Designing an antibody against a Bacteroidales protein domain

The target was a large polyvalent protein associated domain-containing protein from Bacteroidales, and the sequence used may represent a single domain of it.

Target sequence: MKTQEVQFGGNNYPCRVVESNEGEELLIGSITLLDALQPGSFNDENEGFASKEAERIYDEVFFFTDMANLRLTDVELVAELKKDNPEWFE

Its site spanned helices, strands and loops. Acidic residues such as Glu24, Glu55, Glu60, Asp84 and Glu87 lay alongside hydrophobic ones such as Leu26, Phe64, Leu81 and Trp88. The binder was an antibody Fv, with its heavy and light chains each numbered sequentially.

Starting design: VH: QVQLQQSGAELVKPGASVKLSCTPSGFTVTSLHVQWVKQRPEQGLEWIGRIDAELGYKKYDPKFQGKATITADTSSNTAYLQLSSLTSEDTAVYYCASKSDFSIIGFALKYWGQGTTVTVSS VL: DIEMTQSPSSLGVSVGEKVTMSCKSSQNLLSPFTGKNLLAWYQQKPGQSPKLLIYWASKRASGVPDRFTGTGSGTDFTLTISSVKAEDLAVYYCQQYYRAPYTFGAGTKLELK

Predicted starting complex, target first:
Amino acid sequence: MKTQEVQFGGNNYPCRVVESNEGEELLIGSITLLDALQPGSFNDENEGFASKEAERIYDEVFFFTDMANLRLTDVELVAELKKDNPEWFE
Amino acid sequence: QVQLQQSGAELVKPGASVKLSCTPSGFTVTSLHVQWVKQRPEQGLEWIGRIDAELGYKKYDPKFQGKATITADTSSNTAYLQLSSLTSEDTAVYYCASKSDFSIIGFALKYWGQGTTVTVSS
Amino acid sequence: DIEMTQSPSSLGVSVGEKVTMSCKSSQNLLSPFTGKNLLAWYQQKPGQSPKLLIYWASKRASGVPDRFTGTGSGTDFTLTISSVKAEDLAVYYCQQYYRAPYTFGAGTKLELK
Repeated sequence: MKTQEVQFGGNNYPCRVVESNEGEELLIGSITLLDALQPGSFNDENEGFASKEAERIYDEVFFFTDMANLRLTDVELVAELKKDNPEWFE
Repeated sequence: QVQLQQSGAELVKPGASVKLSCTPSGFTVTSLHVQWVKQRPEQGLEWIGRIDAELGYKKYDPKFQGKATITADTSSNTAYLQLSSLTSEDTAVYYCASKSDFSIIGFALKYWGQGTTVTVSS
Repeated sequence: DIEMTQSPSSLGVSVGEKVTMSCKSSQNLLSPFTGKNLLAWYQQKPGQSPKLLIYWASKRASGVPDRFTGTGSGTDFTLTISSVKAEDLAVYYCQQYYRAPYTFGAGTKLELK
């Protein structure tokens, strides 16, 4: 699975790239990028993100909400993505 | 496949509160971004808010701040919508909706519950 | 808030006709990070929950027939049904998910003549 760097806060974070059968690309967030985006605590009505840039990256770069899913191998990740997004792999 | 089972219809008086539930099957509530949508009779869809239960992150439409409270309980694997100080304008069908962790569609709503009808009558 | 304007409010068609409906946003929905238009289309049949048809303005959700096509970019979006079937009787909603609150259009009601 290829990777692409996401720039944030003057640093580069390699993220995995999923390609559709039609050549569309989606970035899959990494644990290190997620850690960089959320250095604070979250609450009901306010984001805990360091900046609005961090919040936007979180919302727009595909991140898993369960941290264990971010640790999946490439094979395991593709298998799970096929279950929920069959239109990408058909 | 995610199925979102919602609680049954509610008939309530003005000024009361109600707490609606949404229980996913096949996934944990922490692996979903549960969102809530209101639909008044013969009206369109209104987005209420969402919860990211693992991170504790919530967003509300400002129109519903103070009216709606979205929570999740990991021990019961259930998301909740609480509506307070009910008026006739709160009479509606309330949907929970979500994506799963592995849905790459962003915050578009792939899975919808069956809806819960709340009727506020005097 | 991003306002979503759908037109027409209702549309009468015969089976087999091509249908086009519009959705306009008050702000650009094109993500600078992914290059995707963060707009979805939903179908709601009478007595049913909404069903996702299109995401990213143009990508069909799983199980959605080829006759449904989303097009457009930025602020102007179109849903097209190439050959209407009787089962397509529904209200169609667009929704932006670029920035919370994720607002819906008022809907376009498709009626068979």

All structures and binding effects described here were computed from models, and none was measured. Each mutant was built on the best design so far, the working design, and compared with it.

The first mutant changed heavy Leu32 to Tyr in CDR-H1, where the leucine only grazed target Thr65. It was predicted to bind about as well as the starting design and was set aside. The tyrosine formed a backbone hydrogen bond to Thr65, but its larger ring apparently found little to do.

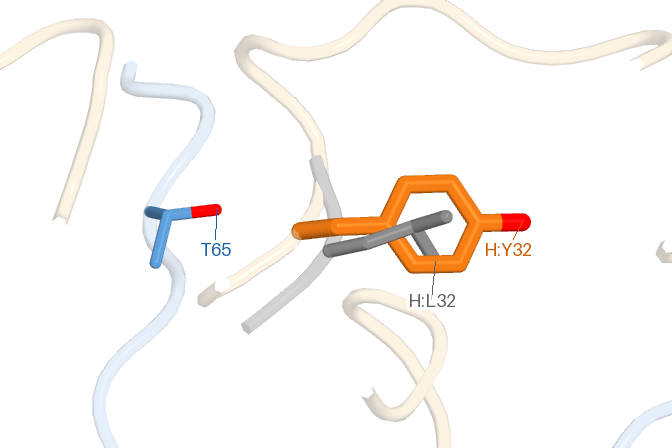
Heavy Leu32 to Tyr beside target Thr65, with the old side chain gray, the new one orange and the target blue. These views use one predicted model apiece and draw its polar contacts as dashes; a bond that most other predictions lack is treated as absent in the text.

Heavy Tyr57 to Ile, in CDR-H2, was paired with light Thr34 to Asp, in CDR-L1. The tyrosine had rested against target Phe42 and Phe49 and hydrogen-bonded to Glu55, while the threonine brushed target Glu60. This mutant was predicted to bind far worse. It could not be placed reliably on the target, so any explanation is tentative. Losing the ring may have mattered, as may bringing a negative charge near Glu60.

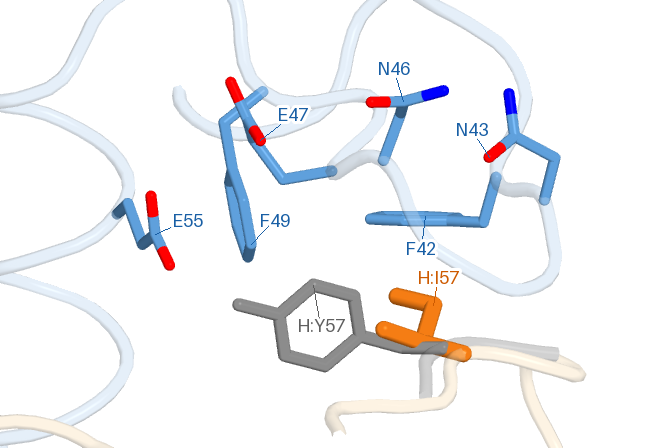
Heavy Tyr57 to Ile, overlaid on the earlier pose, near target Phe42, Phe49 and Glu55.

In CDR-H3, heavy Phe107, which lay against target Asp59, was changed to Trp. Predicted binding was essentially unchanged, and the phenylalanine stayed. Tryptophan kept the contact and added a hydrogen bond to the Asp59 backbone, which perhaps only repaid the cost of shielding polar groups from water.

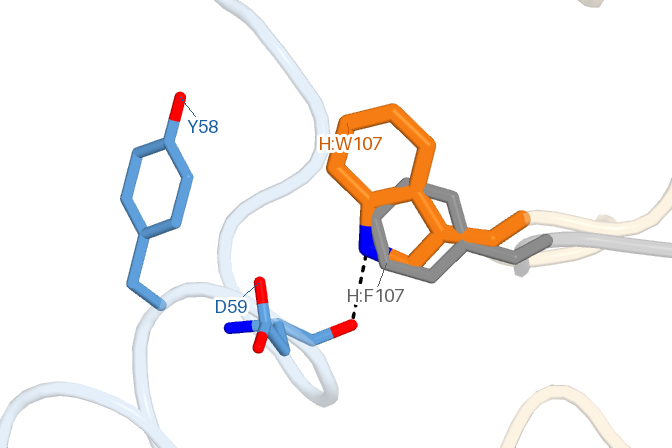
Heavy Phe107 to Trp beside target Tyr58 and Asp59.

Another mutant combined heavy Leu55 to Asn with heavy Tyr57 to Arg. The leucine had touched target Phe42 and Tyr58, next to the tyrosine's contacts with Phe42, Phe49 and Glu55. The pair was expected to be neither a stronger nor a weaker binder and was not kept. Arginine retained those neighbours and formed salt bridges to target Glu47, Glu55 and Asp59. However, Asn55 no longer reached Tyr58, and hydrogen bonds from heavy Thr30 and Asp52 disappeared, so gains and losses may have cancelled.

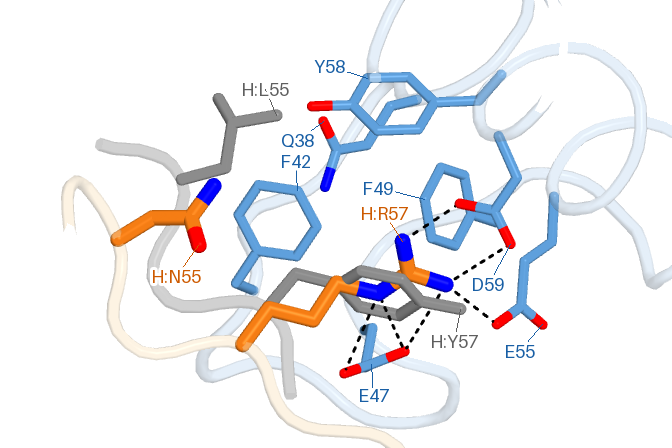
Heavy Tyr57 to Arg and Leu55 to Asn among target Phe42, Glu47, Phe49, Glu55 and Asp59.

Light Leu38, a CDR-L1 residue lying against target Glu60, was changed to Phe. The mutant was expected to be a stronger binder and became the working design. Phenylalanine had the same partner, so the contacts alone did not explain the gain. A broad, flat ring may have covered the glutamate side chain more closely.

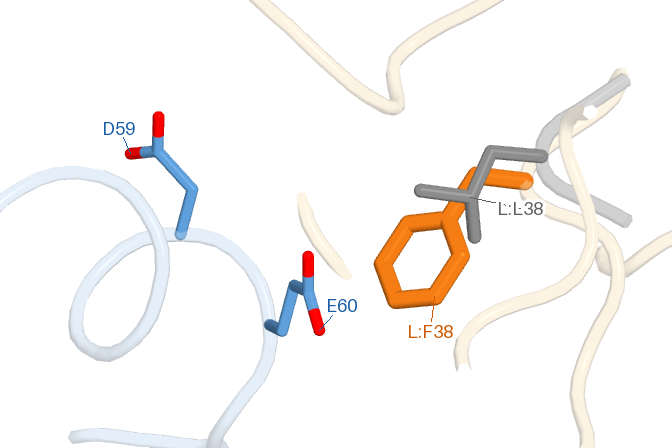
Light Leu38 to Phe beside target Asp59 and Glu60.

Heavy Tyr57 to Arg was then tried with heavy Glu54 to Leu. At this stage the tyrosine touched target Phe49 and Tyr58 and hydrogen-bonded to Glu55, and the glutamate lay against target Thr65. This combination was predicted to bind better, and both changes were carried forward. Arg57 lay against Glu47, Phe49 and Tyr58, while Leu54 only skimmed Thr65 and Asp66. Light Lys36 also gained a hydrogen bond to the target Glu25 backbone. Removing an acid near Asp66 and adding a base probably suited the negative surface, although their shares could not be separated.

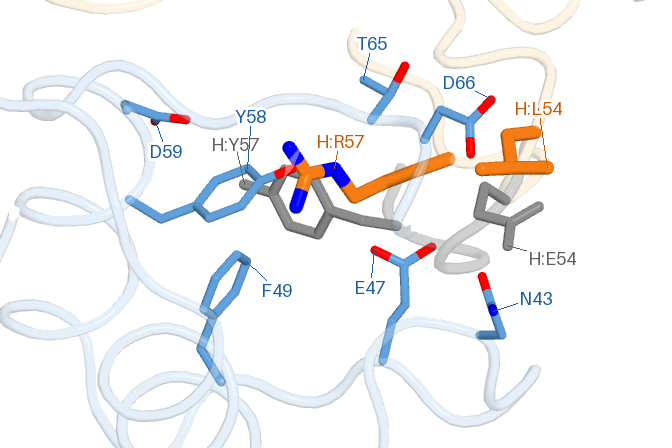
Heavy Tyr57 to Arg and Glu54 to Leu near target Glu47, Phe49, Tyr58, Thr65 and Asp66.

In CDR-L2, light Ser62 sat against target Pro86 and was changed to Tyr. The result was expected to be a weaker binder, so serine remained. The ring reached both Pro86 and Glu87, while heavy Arg57 lost touch with target Tyr58. These contacts gave no clear cause, though the position may favor a small residue.

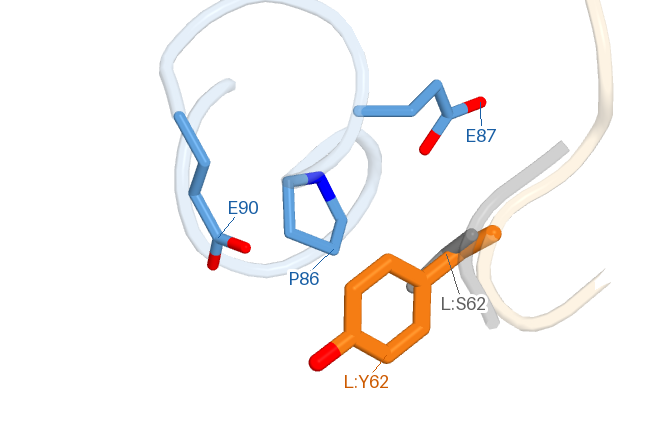
Light Ser62 to Tyr near target Pro86, Glu87 and Glu90.

Heavy Ser100 to Tyr and heavy Tyr111 to Gly were made together in CDR-H3. The serine had hydrogen-bonded to target Asp84, which the tyrosine barely reached. The mutant was predicted to bind worse and was dropped. Tyr100 only grazed Asp84, Gly111 made no lasting contact, and heavy Phe102 lost its contact with Asp84 too. Added bulk at one position or added flexibility at the other could have unsettled the loop.

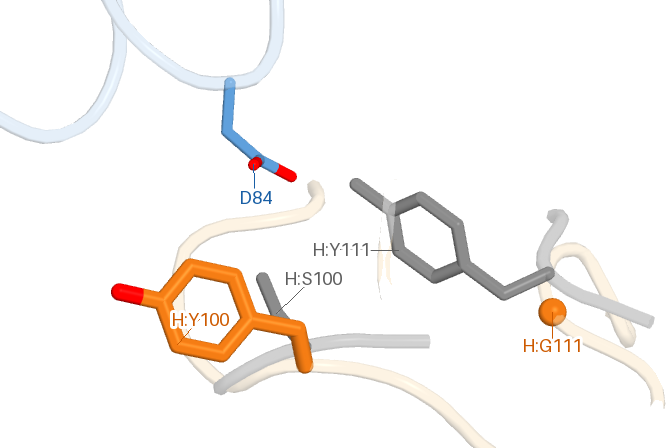
Heavy Ser100 to Tyr and Tyr111 to Gly near target Asp84.

Light Phe33, in CDR-L1, leaned on target Ile57 and was changed to Leu. This mutant was predicted to bind better and replaced the working design. Leucine met target Leu27 instead, while light Ser31 settled against Glu60 and light Trp56 against Leu26. A smaller side chain that was still hydrophobic may have let the light chain seat more comfortably.

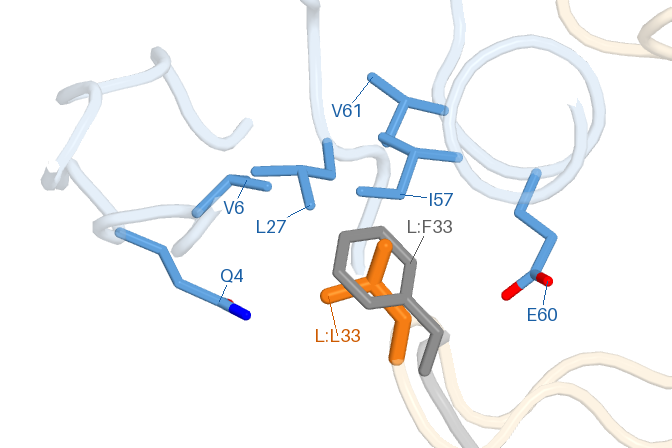
Light Phe33 to Leu near target Leu27, Ile57, Glu60 and Val61.

Light Phe38, still against target Glu60, was next changed back to Leu. The reversion was predicted to bind far worse, and phenylalanine was retained. Leucine still touched Glu60, but light Arg99 lost its salt bridge to that residue and its contact with target Arg56. Both directions of the exchange thus favored the ring, possibly because it helped organize the residues around Glu60.

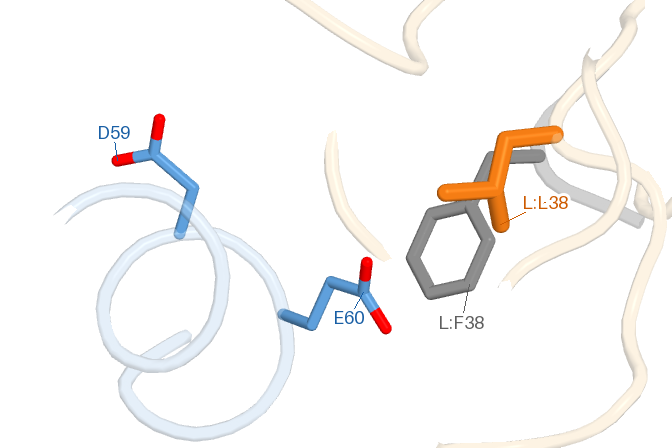
Light Phe38 to Leu beside target Asp59 and Glu60.

Heavy Asp101 to Val and heavy Phe102 to Asn altered the middle of CDR-H3. The aspartate had touched target Phe64 and Thr65 and hydrogen-bonded to Asn69 and the backbone of Thr65 and Asp66. The phenylalanine had nestled among target Phe64, Asn69, Leu72, Glu80, Leu81 and Asp84. The mutant was expected to be a weaker binder and was discarded. Valine made none of those hydrogen bonds. Asn102 bonded to Asn69 and kept a backbone bond to Asn85, but no longer reached Leu72, Glu80 or Leu81. Either the polar or the hydrophobic loss could have been responsible.

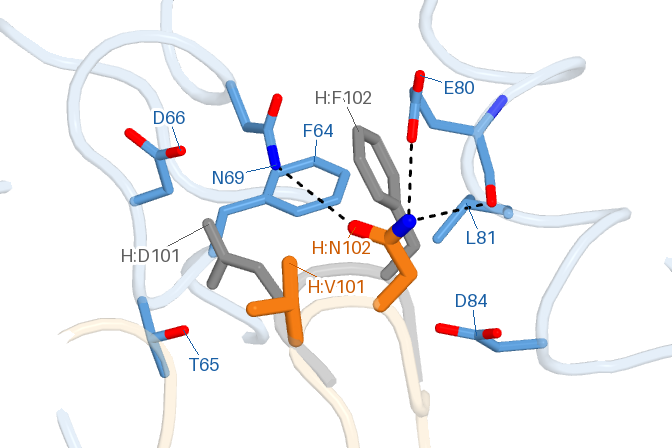
Heavy Phe102 to Asn and Asp101 to Val among target Phe64, Thr65, Asp66, Asn69 and Leu81.

Heavy Ser103 to Leu, in CDR-H3, accompanied light Arg99 to Tyr, in CDR-L3. The serine had lightly touched target Phe62, Asp84 and Asn85. The arginine had formed a salt bridge with target Glu60 while lying against the like-charged Arg56. Together the changes were predicted to bind worse, and neither was kept. Tyr99 still met Arg56 but lacked the salt bridge. Leu103 lay against Asp84, which lost hydrogen bonds from heavy Ser100 and Lys110. The missing salt bridge was a plausible cause, though it was not tested alone.

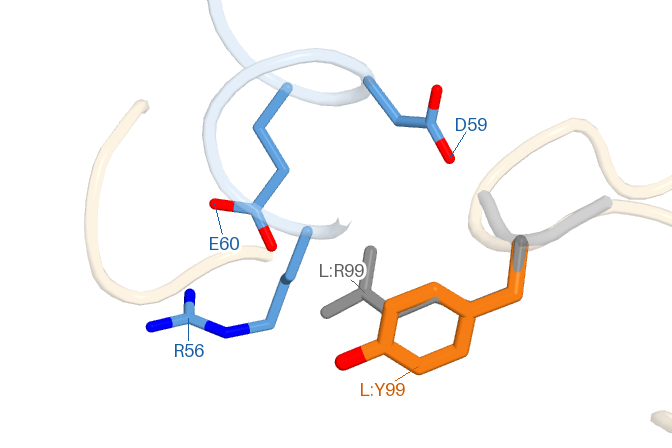
Light Arg99 to Tyr near target Arg56, Asp59 and Glu60.

Light Tyr55, a framework residue that lay against target Glu87 and hydrogen-bonded to it, was changed to Asn. This mutant was expected to be a much weaker binder, so tyrosine stayed. Asparagine made no persistent contact with the target. Although it can form hydrogen bonds, it was probably too short to reach Glu87, and it offered no ring to rest against it.

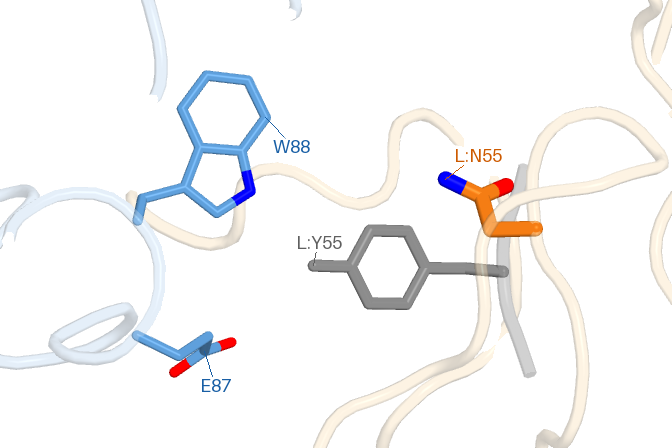
Light Tyr55 to Asn near target Glu87 and Trp88.

A further mutant joined heavy Lys58 to Ser with light Trp56 to Gln, both in second CDR loops. The lysine had just reached target Glu47, whereas the tryptophan lay against target Leu26 and Trp88. Predicted binding was far worse, and the pair was set aside. Ser58 had no stable contact, Gln56 only brushed Glu24, and light Arg99 lost its salt bridge to Glu60. Uncovering the hydrophobic patch seemed the likelier cause, but the lost positive charge may have contributed.

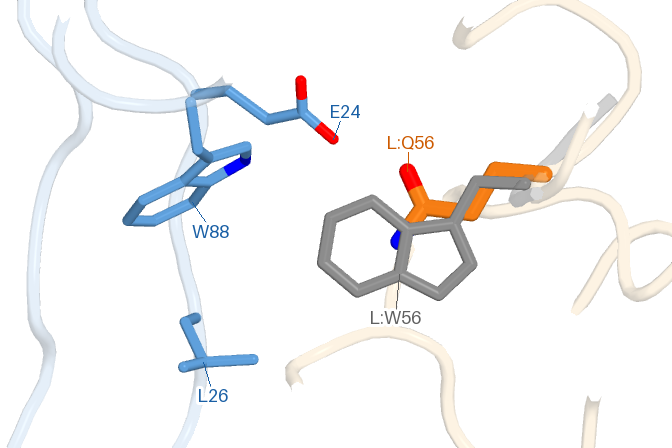
Light Trp56 to Gln near target Glu24, Leu26 and Trp88.

Heavy Ser100 to Asp was combined with heavy Ile104 to Pro in CDR-H3. The serine had hydrogen-bonded to target Asp84. The isoleucine had touched target Leu26, Asn85 and Trp88, with a backbone hydrogen bond to Asn85. The mutant was predicted to bind worse and went no further. Asp100 placed a like charge beside Asp84, and proline, which has no backbone NH, lost both the hydrogen bond and the Trp88 contact. Either change could have hurt.

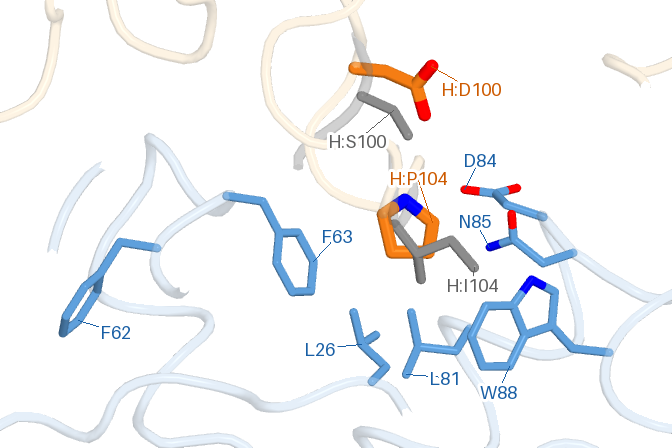
Heavy Ile104 to Pro and Ser100 to Asp near target Leu26, Asp84, Asn85 and Trp88.

Heavy Leu32 to Thr was paired with heavy Ser103 to Glu. Both old residues had made only glancing contacts, the leucine with target Thr65 and the serine with Phe62, Asp84 and Asn85. This mutant was expected to be a stronger binder and became the working design. The new residues touched the same partners just as lightly. Elsewhere, heavy Lys99 and Ile104 met target Phe62 and light Lys36 met Leu26, while hydrogen bonds to Asp84 and the contact between light Trp56 and target Trp88 were lost. The benefit may have come indirectly through loop shape, and could not be assigned to either change.

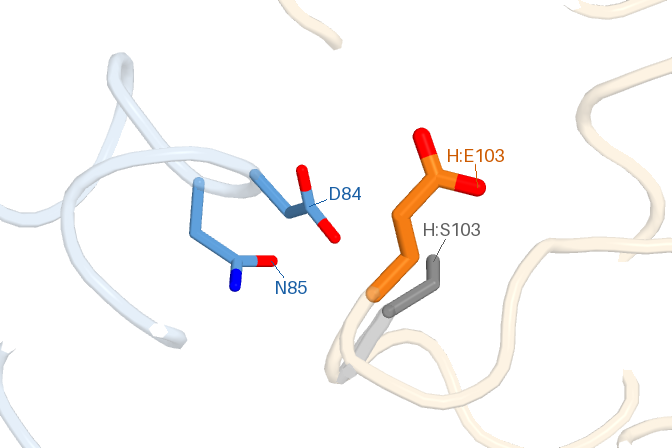
Heavy Ser103 to Glu near target Asp84 and Asn85.

Heavy Arg57 to Ala was tried with light Tyr98 to Phe, in CDR-L3. The arginine now touched target Phe42, Glu47 and Phe49 and hydrogen-bonded to Tyr58, and the tyrosine both touched and hydrogen-bonded to target Glu60. The mutant was predicted to bind about equally well, leaving the working design in place. Ala57 had no lasting contact, and Phe98 stayed against Glu60 without the hydrogen bond. Unless the two changes offset each other, neither the arginine nor the hydroxyl contributed much here.

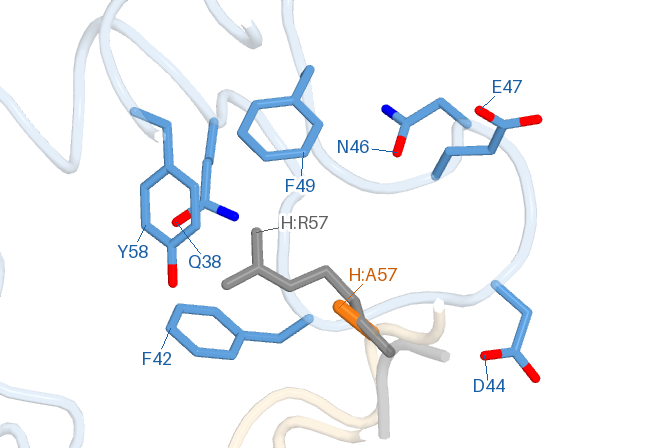
Heavy Arg57 to Ala near target Phe42, Glu47, Phe49 and Tyr58.

Heavy Phe102, enclosed by target Phe64, Asn69, Leu72, Glu80, Leu81 and Asp84, was changed on its own to Leu. The mutant was expected to be a weaker binder and was not adopted. Leucine kept most of these neighbours and added a backbone hydrogen bond to Asp84, but fell short of Leu72. As with asparagine earlier, a smaller side chain appeared to fill this pocket less completely.

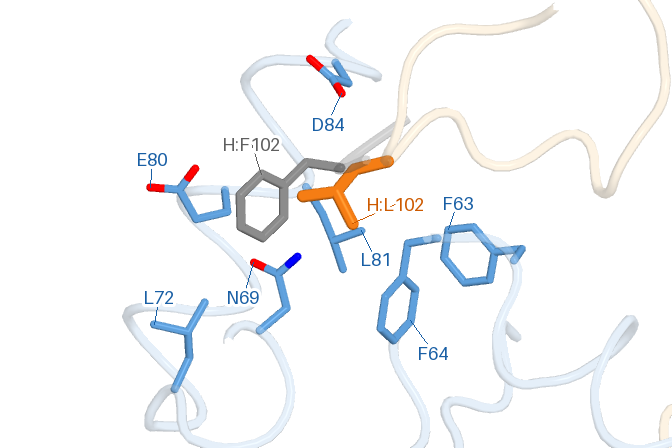
Heavy Phe102 to Leu among target Phe64, Asn69, Leu72, Glu80, Leu81 and Asp84.

The best design overall carried heavy Leu32 to Thr, Glu54 to Leu, Tyr57 to Arg and Ser103 to Glu, together with light Phe33 to Leu and Leu38 to Phe. It was predicted to bind far better than the starting design, with a confidently modelled interface.

Final design: VH: QVQLQQSGAELVKPGASVKLSCTPSGFTVTSTHVQWVKQRPEQGLEWIGRIDALLGRKKYDPKFQGKATITADTSSNTAYLQLSSLTSEDTAVYYCASKSDFEIIGFALKYWGQGTTVTVSS VL: DIEMTQSPSSLGVSVGEKVTMSCKSSQNLLSPLTGKNFLAWYQQKPGQSPKLLIYWASKRASGVPDRFTGTGSGTDFTLTISSVKAEDLAVYYCQQYYRAPYTFGAGTKLELK

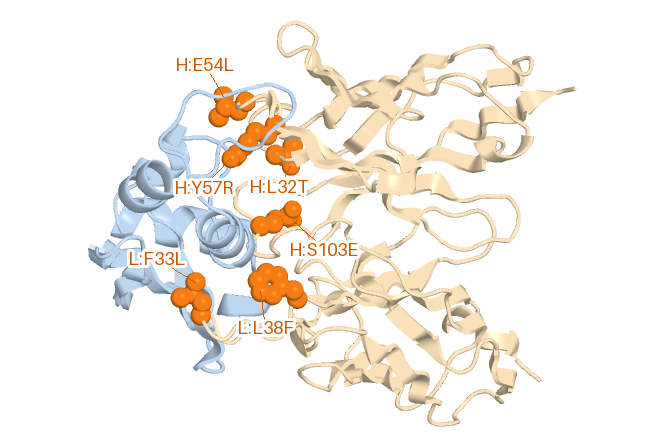
The whole final complex, with the target pale blue, the binder pale orange and the side chains that differ from the start as orange spheres.

Against this target, the predictions most clearly favored three aromatic residues: heavy Phe102 in the pocket lined by target Phe64, Leu72 and Leu81, light Phe38 against target Glu60, and light Tyr55 reaching target Glu87. They also favored a modest hydrophobic residue at light position 33 and a small one at light position 62. Paired changes gave less certain support for heavy Asp101 bonding to the target backbone at Thr65 and Asp66, heavy Ile104 and light Trp56 covering the patch around target Leu26, and light Arg99 pairing with Glu60. Heavy positions 32, 57 and 107 appeared more tolerant.

The predictions argued against shrinking the three aromatic residues and, more tentatively, against proline at heavy position 104 or a bulky or acidic residue at heavy position 100. Charge alone was an incomplete guide, since the best design gained a glutamate near target Asp84. Extra hydrogen bonds and salt bridges did not reliably improve predicted binding, which seemed to depend more on side chains of the right size and shape.